Interviewer: The site on this target poses a mixed chemical problem: helices with a greasy surface, acidic side chains spread along it, and a few basic ones close by. How does a nanobody cover the grease and still satisfy the charges? The target is FlgN, a flagellar protein from Sphingomonas, possibly a single domain of it. Residues are numbered sequentially along each chain, not by an antibody scheme.
Target sequence: MSEMVLDRLIASQESLIAALDGDEAEAIEQALTGFAEAIGGLKGVAGWRDAPSVVTRVTHALQLAEAARIRTVYLADRPRRQIERLTAAGSGRVAAGLAYGRNGMMRA
Starting nanobody: QVQLVESGGGSVQAGGSLRLSCAASGSISSIYAFGWFRQAPGKEREGVAALYSLSGITYYADSVKGRFTVSLDNAKNTVYLQMNSLKPEDTALYYCAARDPSLVGGRGFGPEDYWGQGTQVTVSA

A model of the two together, with the target as the first chain:
């Protein structure tokens, strides 16, 4: 059961990272809801196995949490800039030639 | 370090099928997403398909939706791209790519973290 709950958490983190990379507010909100539910699932685990498969999953989940946190910090600074551009010029799209939200990547 | 090795490319007539494979090796436990990209001569590299490892979330370029399917065999650490109903415009060098959350380029907006060397797909009319 512990691996299954951790896999659900990791999958929810993948969804959150995808939504953050796409910078779409509705998708981010939905992904945060799914993440909160997965966190709630951790509280339902009666006991945690001391096994390499659990340690690997926890380590991965911590790395994904950091990756999401960094994206969130970056986006927190951008909303002010995007609002200023929308009120002045009416455009705030990703740079030409990039599909930022396609697979969660932005090209330099 | 992660190594990605593509295989399965070749020449096929329009309407045909090919299956590309991408074997991942090395420090792969941190990889959370795989992608397929392609680059035709004189064009920019474009994303074709992507798959998030555990959620199973997939994305496809509009030009390949319904014809291409990306999948992952976790036991073999191998990503596949099944390409059906191939068209001459699918001719390109196809690359496998992967994302690693431990490699954070400061802002989280860099390119894919690891790339293969590519496998050629040629579709004749």
């Amino acid at each position: 059961m512990s691996e299954m709950v951790l896999d659900r958490l990791i999958a929810s983190q993948e969804s959150l990272i995808a939504a953050l990379d796409g910078d779409e507010a509705e998708a981010i909100e939905q992904a945060l809801t799914g993440f909160a539910e997965a966190i709630g699932g951790l509280k339902g685990v009666a006991g945690w196995r001391d096994a390499p498969s659990v340690v690997t999953r926890v380590t991965h989940a911590l790395q994904l949490a950091e990756a999401a946190r960094i994206r969130t910090v970056y986006l927190a600074d951008r909303p002010r800039r995007q609002i200023e551009r929308l009120t002045a010029a009416g455009s705030g799209r990703v740079a030409a030639g990039l599909a930022y939200g396609r697979n969660g990547m932005m090209r330099a | 370090q992660v190594q990605l090795v593509e295989s399965g490319g070749g020449s096929v007539q329009a309407g045909g099928s090919l299956r590309l494979s991408c074997a991942a090796s090395g420090s792969i436990s941190s990889i959370y997403a795989f992608g397929w990209f392609r680059q035709a001569p004189g064009k920019e590299r474009e994303g074709v398909a992507a798959l998030y490892s555990l959620s199973g979330i997939t994305y496809y370029a509009d030009s390949v939706k319904g014809r291409f399917t990306v999948s992952l065999d976790n036991a073999k650490n191998t990503v596949y791209l099944q390409m059906n109903s191939l068209k001459p415009e699918d001719t390109a060098l196809y690359y496998c790519a992967a994302r690693d959350p431990s490699l954070v380029g400061g802002r989280g907006f860099g390119p894919e973290d690891y790339w293969g060397q590519g496998t050629q797909v040629t579709v004749s009319a």

Designer: One caution first: the structures and the effects described here all come from a structure prediction model, and nobody has measured binding. In the starting model, the binder's Tyr32 lies against the target's Ile17 and Leu64. Its CDR2 covers the first helix: Tyr52 sits on Glu14 and Ala18, Leu54 on Asp7, Ile10 and Ala11, and Ser55 hydrogen-bonds to Glu14. From CDR3, Pro101 meets the target's His60, Gln63 and Leu64. That design is the first template.

Interviewer: The first round is Phe109Val, in CDR3. What does the phenylalanine do?

Designer: It packs against the target's Tyr74, at the edge of the interface. The mutation is predicted to be helpful, a plain gain, so it enters the template. Val109 still packs on Tyr74, though the binder shifts in the model. Perhaps a smaller greasy side chain is enough at this spot.

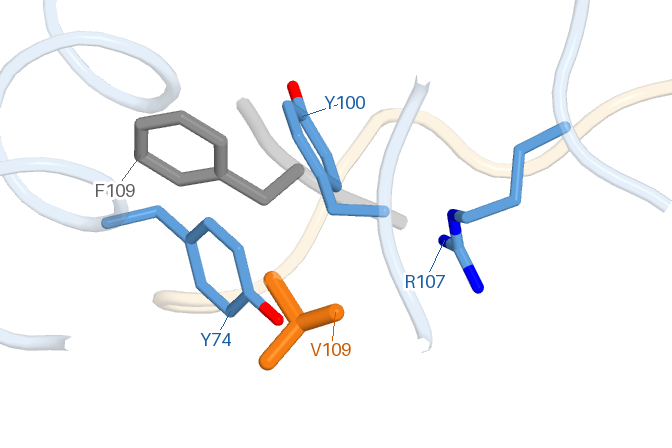
Phe109Val in close-up, with the old side chain gray, the new one orange, and the target's Tyr74, Tyr100 and Arg107 blue. Each close-up shows one of several predicted models, with close polar atoms joined by dashes; some don't hold up in repeat predictions, and the text doesn't count them.

Interviewer: Next is Leu103Val, also in CDR3. Does the leucine touch the target?

Designer: Not steadily. Even so, the calculation strongly disfavors valine, and the template stays as it is. The model no longer settles on a reliable placement, so there are no new contacts to read. The old contacts don't explain the loss either.

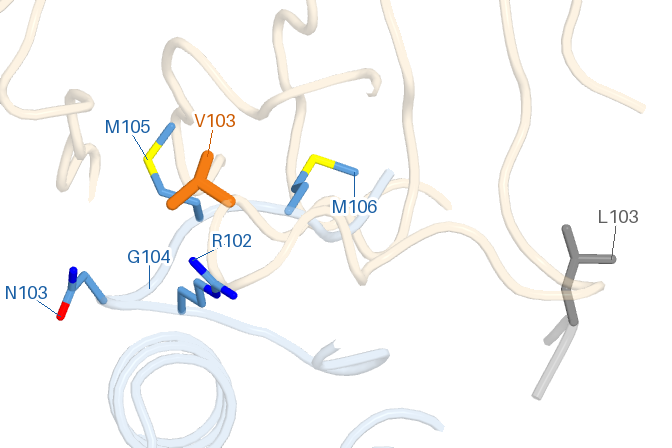
Leu103Val in close-up, near target residues Arg102 to Met106.

Interviewer: The following round combines three mutations: Ser30Gly and Ala33Met in CDR1, and Pro111Lys in CDR3.

Designer: Of the three old residues, only Ser30 comes near the target, brushing His60 and Gln63. The combination ranks far lower than the template and is dropped. The predicted complex has no dependable arrangement, and with three changes made at once, the blame can't be assigned. Lysine does add positive charge in a region where the target has arginines, which may not help.

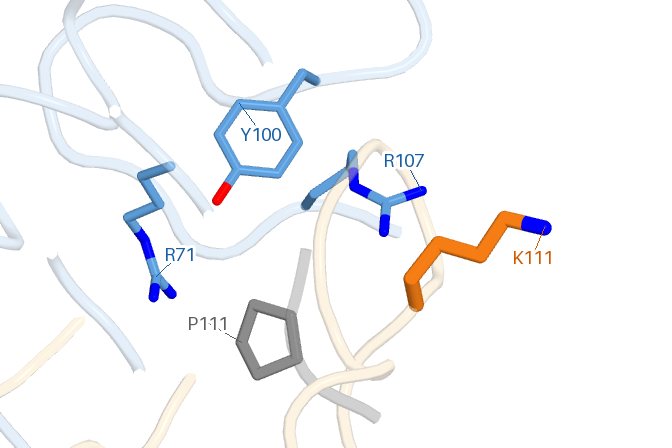
Pro111Lys in close-up, with the target's Arg71, Tyr100 and Arg107.

Interviewer: Then Asp113Ser, late in CDR3. What is lost with the aspartate?

Designer: No steady target contact, only a negative charge. The mutation is predicted to be very harmful, so the template keeps Asp113. Again the model finds no trustworthy placement, and nothing in the contacts accounts for it.

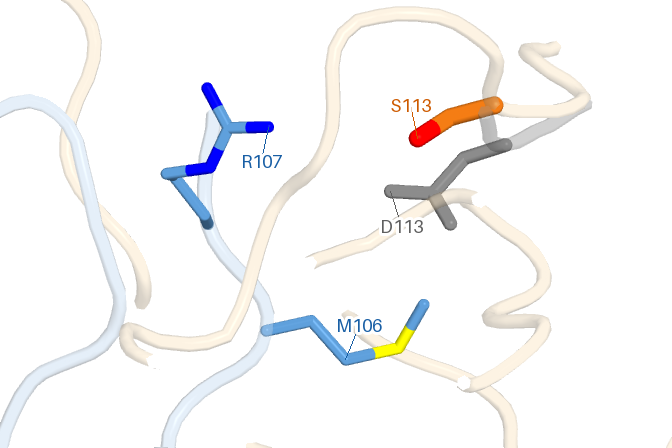
Asp113Ser in close-up, with the target's Met106 and Arg107.

Interviewer: Arg99Gly comes next. What is the arginine's role?

Designer: It forms a salt bridge with the target's Asp21, although it also sits near Arg71, which carries the same charge. Glycine brings a large predicted loss, and Arg99 stays. The placement becomes unreliable. A likely reason is that glycine has no charge to offer Asp21.

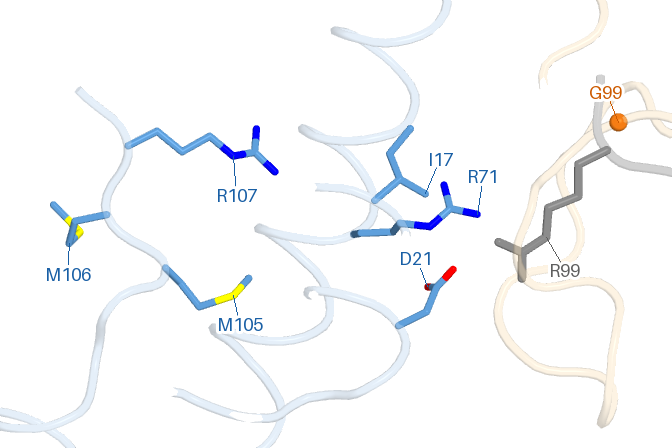
Arg99Gly in close-up, with target residues including Ile17, Asp21 and Arg71.

Interviewer: Now CDR2, with Leu54Tyr. Where does the leucine sit?

Designer: On the target's Asp7 and Ile10, while its backbone hydrogen-bonds to Glu14. Tyrosine is expected to reduce affinity sharply, and the template is unchanged. No reliable pose remains to show where the new ring would go. It is probably too bulky for a spot that leucine fills.

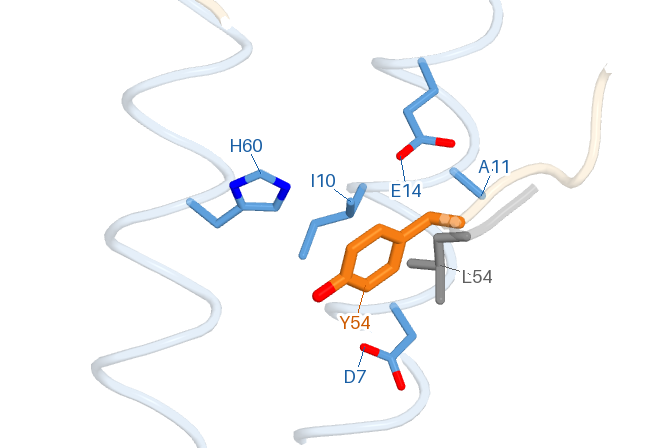
Leu54Tyr in close-up, with the target's Asp7, Ile10, Ala11, Glu14 and His60.

Interviewer: The next round makes Ala33Arg, Leu103Val and Asp113Ser together.

Designer: None of the three original residues has a steady contact with the target. Together, the mutations are strongly favored by the calculation, and all three join the template. Arg33 and Ser113 still make no steady contact, and Val103 only grazes the target's Arg71. Elsewhere, the binder shifts, Ile57 reaches Ala18, and Arg107 gains a salt bridge with Glu24. That pairing of opposite charges may be part of the gain. Leu103Val and Asp113Ser each rank far lower alone, so the benefit belongs to the combination; Ala33Arg has no solo test.

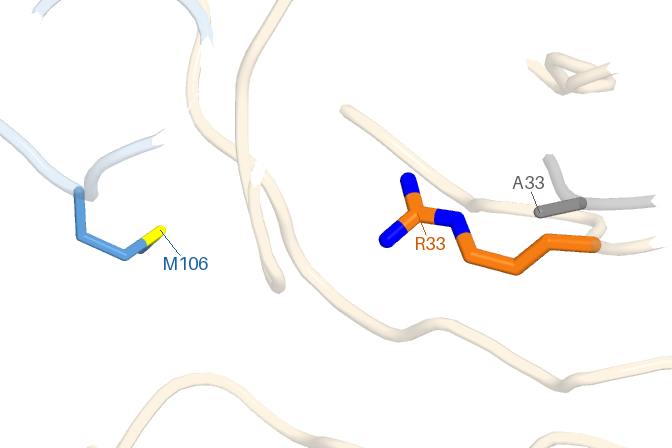
Ala33Arg in close-up, with the target's Met106.

Interviewer: Asp100Glu follows, in CDR3. Does the aspartate contact anything on the target?

Designer: Nothing steadily. Glutamate ranks higher, a plain predicted gain, and is carried forward. It makes no steady contact either. The charge is the same and the side chain slightly longer, but the contacts don't say why that helps.

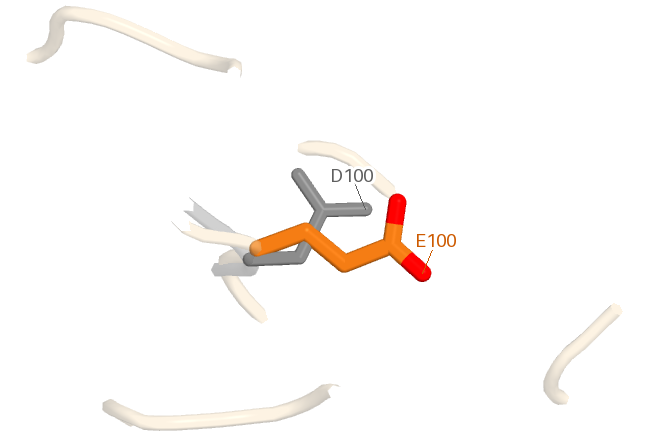
Asp100Glu in close-up, with no target residue near enough to be drawn.

Interviewer: What about Ser55Trp, in CDR2?

Designer: Ser55 is small and busy: it packs on the target's Ala11 and hydrogen-bonds to Glu14 through both backbone and side chain. Tryptophan is predicted to be severely harmful, so the serine stays. The model offers no dependable pose. The likely trouble is size, since a large ring system replaces a small polar group in a close contact.

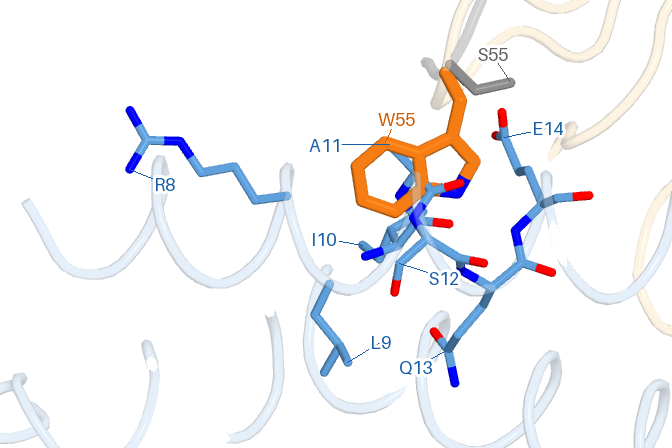
Ser55Trp in close-up, with target residues Arg8 to Glu14.

Interviewer: Another triple: Tyr32Asn, Ile57His and Arg107Met, one in each CDR.

Designer: Tyr32 covers the target's Glu14, Ile17 and Leu64, Ile57 rests on Ser15, and Arg107 holds its salt bridge with Glu24. The set brings a large predicted loss, and the template stands. Asn32 hydrogen-bonds to Glu14 but no longer covers Ile17 or Leu64. His57 hydrogen-bonds to Ser15, and Met107 packs on Asp21 and Gly22 instead of pairing with Glu24. Lost greasy cover and a lost charge pair are both plausible causes, but the round can't separate them.

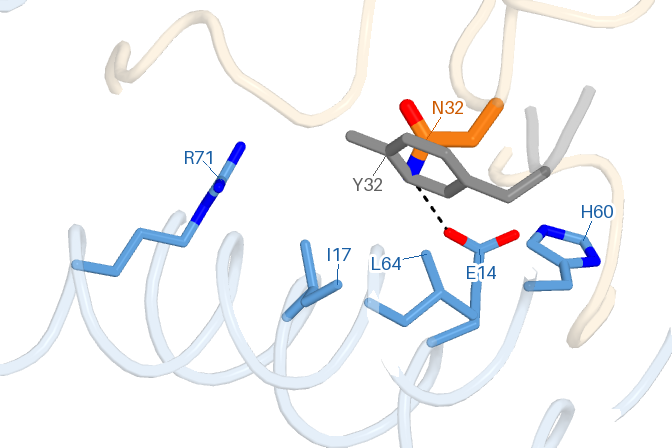
Tyr32Asn in close-up, with the target's Glu14, Ile17, His60, Leu64 and Arg71.

Interviewer: Gly105Asp is next. What can a glycine contribute?

Designer: Its backbone, which hydrogen-bonds to the target's Arg71. Aspartate is heavily disfavored by the calculation, and Gly105 remains. The pose shifts, the hydrogen bond disappears, and Asp105 finds no steady contact, despite a charge that could suit an arginine. Any side chain here may disturb the loop's fit.

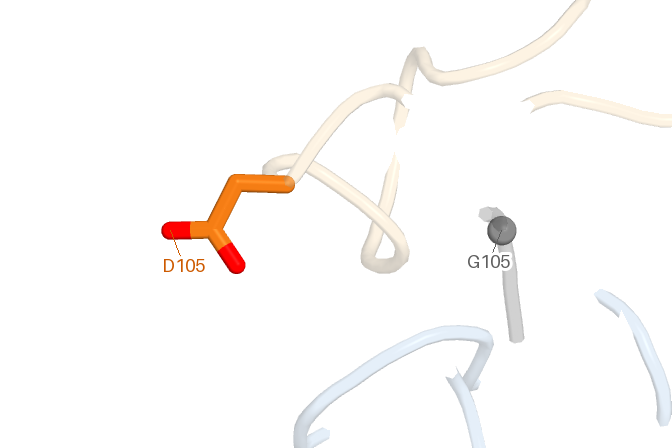
Gly105Asp in close-up, with no target residue near enough to be drawn.

Interviewer: And Gly105Ser, at the same position?

Designer: The same backbone bond to Arg71 is at stake. Serine ranks lower, a plain loss but not a drastic one, and the template doesn't change. Ser105 has no steady contact and the hydrogen bond is gone. The binder's Phe37 now packs on the target's Met106, and its Tyr59 on the target's Arg107, yet those additions don't make up the difference. Serine is small, but still larger than glycine.

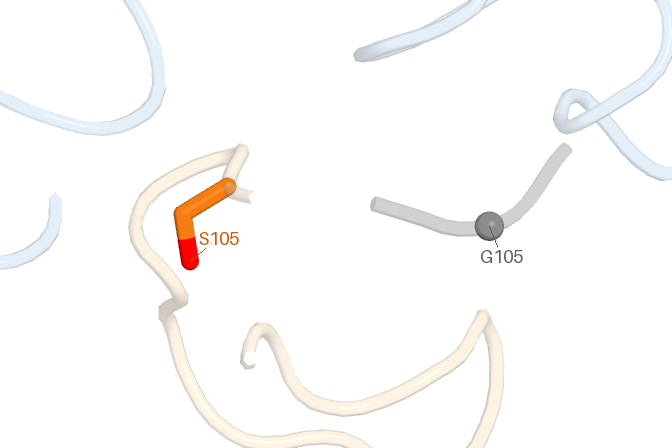
Gly105Ser in close-up, with no target residue near enough to be drawn.

Interviewer: Then Gly105Ala, which adds just a methyl group.

Designer: Once more, the glycine's bond to Arg71 is what can be lost. Alanine is predicted to be harmful, again to a plain degree, and is not kept. It packs on the target's Ile70, but the backbone bond goes, and so do Tyr32's contact with Glu14 and Leu54's with Ala11. Even a methyl group seems to cost something here.

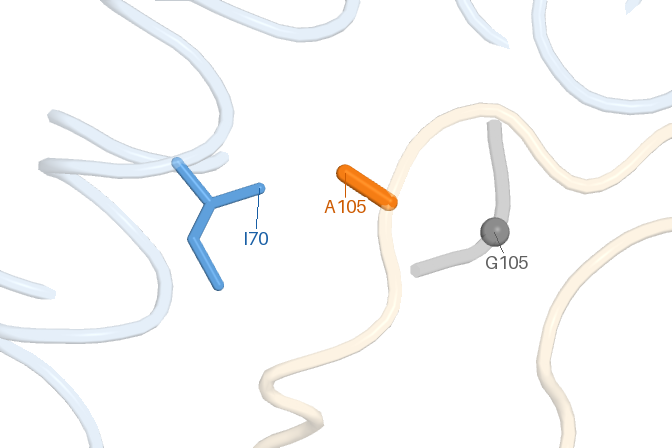
Gly105Ala in close-up, with the target's Ile70.

Interviewer: Over to CDR1 for Ser29Asn.

Designer: Ser29 lies at the margin, just grazing the target's Thr56 and His60. The mutation is predicted to be harmless, with no real change in rank, so the template keeps serine. Asn29 grazes the same two residues. One polar side chain replaces another where little contact is made.

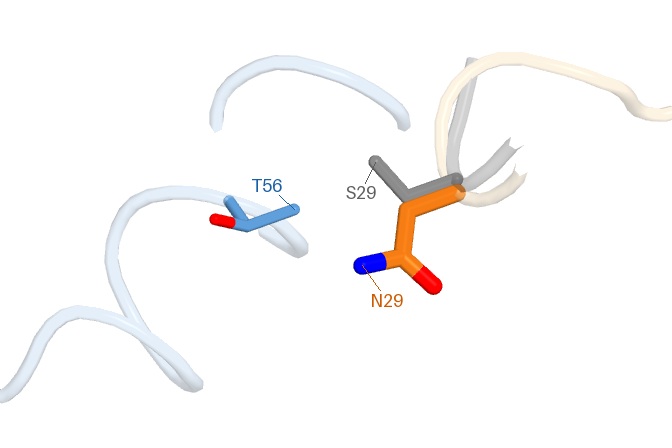
Ser29Asn in close-up, with the target's Thr56.

Interviewer: The next round joins Tyr32Arg, Ser53Gly and Gly106His.

Designer: Tyr32 covers Glu14, Ile17 and Leu64 on the target, Ser53 hydrogen-bonds to Glu14, and Gly106 lightly touches Asp21. Together, the mutations are expected to reduce affinity greatly, and none is carried forward. The predicted placement is no longer reliable. Removing the aromatic ring from a greasy patch may contribute, but the three effects can't be told apart.

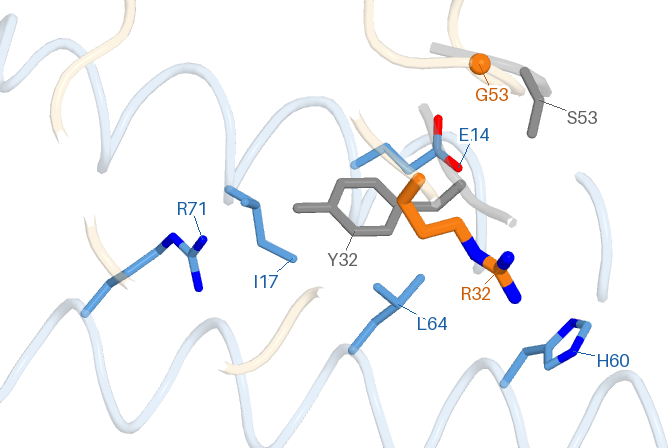
Tyr32Arg and Ser53Gly in close-up, with the target's Glu14, Ile17, His60, Leu64 and Arg71.

Interviewer: Tyr52Asn, in CDR2?

Designer: Tyr52 lays its ring on the target's Glu14 and Ala18. Asparagine ranks far lower, and the tyrosine stays. No dependable pose survives. Asparagine is smaller and lacks the aromatic surface, which probably leaves this part of the helix poorly covered.

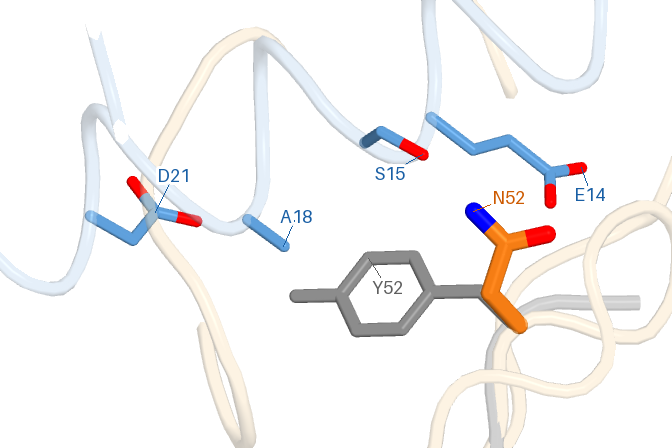
Tyr52Asn in close-up, with the target's Glu14, Ser15, Ala18 and Asp21.

Interviewer: Back to position 105, this time with Gly105Tyr.

Designer: The glycine still offers its backbone bond to Arg71. Tyrosine brings a large predicted loss, and the template holds. The new ring packs on the target's Arg71 and Tyr74, the binder's Tyr59 reaches Ala18, and Arg99 pairs with Asp21. The backbone bond is lost and the pose shifts, however. The bulk is the likely problem, and the extra contacts don't compensate.

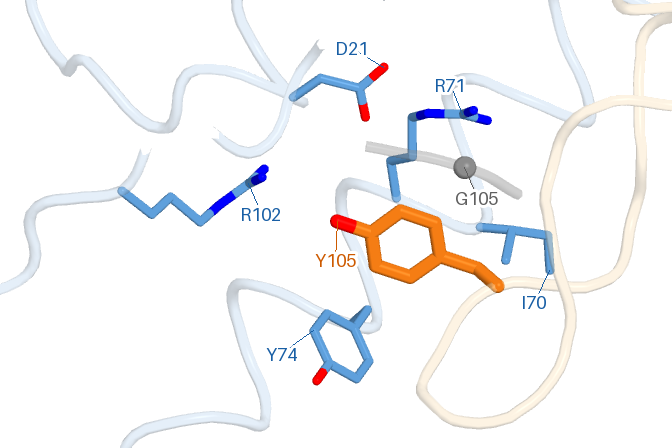
Gly105Tyr in close-up, with the target's Asp21, Ile70, Arg71, Tyr74 and Arg102.

Interviewer: And Leu54Asp?

Designer: Leu54 packs on the target's Asp7, Ile10 and Ala11, with its backbone bonded to Glu14. Aspartate is predicted to be very harmful, so the leucine remains. The model finds no reliable arrangement. A negative charge beside Asp7 and Glu14 should be repelled, and it is a poor match for Ile10.

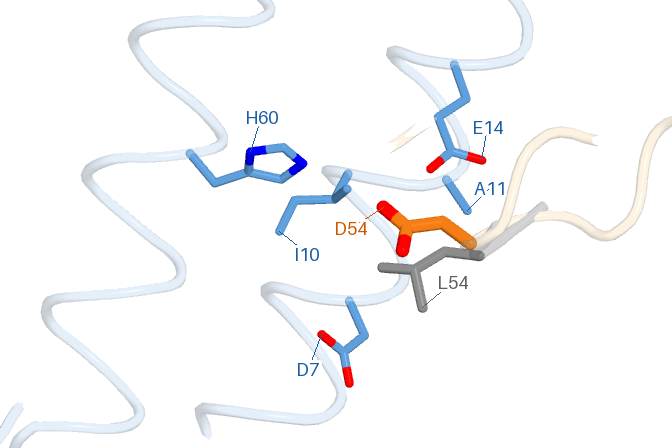
Leu54Asp in close-up, with the target's Asp7, Ile10, Ala11, Glu14 and His60.

Interviewer: Which design stands at the end?

Designer: The template that carries Phe109Val, Ala33Arg, Leu103Val, Asp113Ser and Asp100Glu. It ranks far higher than the starting design, and its modelled interface is confident.
Final nanobody: QVQLVESGGGSVQAGGSLRLSCAASGSISSIYRFGWFRQAPGKEREGVAALYSLSGITYYADSVKGRFTVSLDNAKNTVYLQMNSLKPEDTALYYCAAREPSVVGGRGVGPESYWGQGTQVTVSA

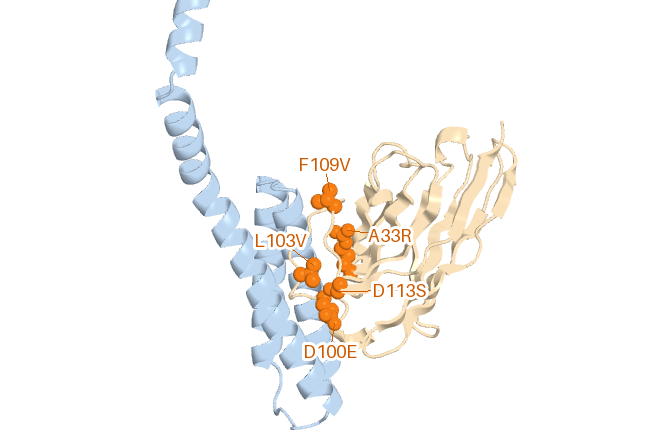
The whole final complex, with the target pale blue, the binder pale orange, and the side chains that differ from the start shown as orange spheres.

Interviewer: So what does this target want from a binder?

Designer: The predictions favor a greasy and aromatic core with polar groups placed around it. Position 54 needs a mid-sized greasy side chain such as leucine, against Ile10 and Ala11; both a bulky ring and an acid are disfavored. Position 52 wants an aromatic ring over Ala18 and Glu14. Tyrosine at 32 probably serves Ile17 and Leu64 in the same way, though it is replaced only alongside other mutations. Position 55 should stay small and polar, to reach Glu14.

In CDR3, position 105 should remain glycine: all four replacements lose the backbone bond to Arg71, and the smallest two lose least in rank. Arginine suits position 99, near Asp21, although the final model doesn't show that salt bridge. Arginine at 107 pairs with Glu24, but its own share is untested. Pro101 covers His60, Gln63 and Leu64 and is never varied. At 109, valine is preferred to phenylalanine.

What to avoid is bulk in tight spots, acids beside the target's acids, and trust in contact counts alone. Residues that don't touch the target matter too: valine at 103 and serine at 113 are disfavored singly, yet favored together with arginine at 33. Such positions are best judged in combination.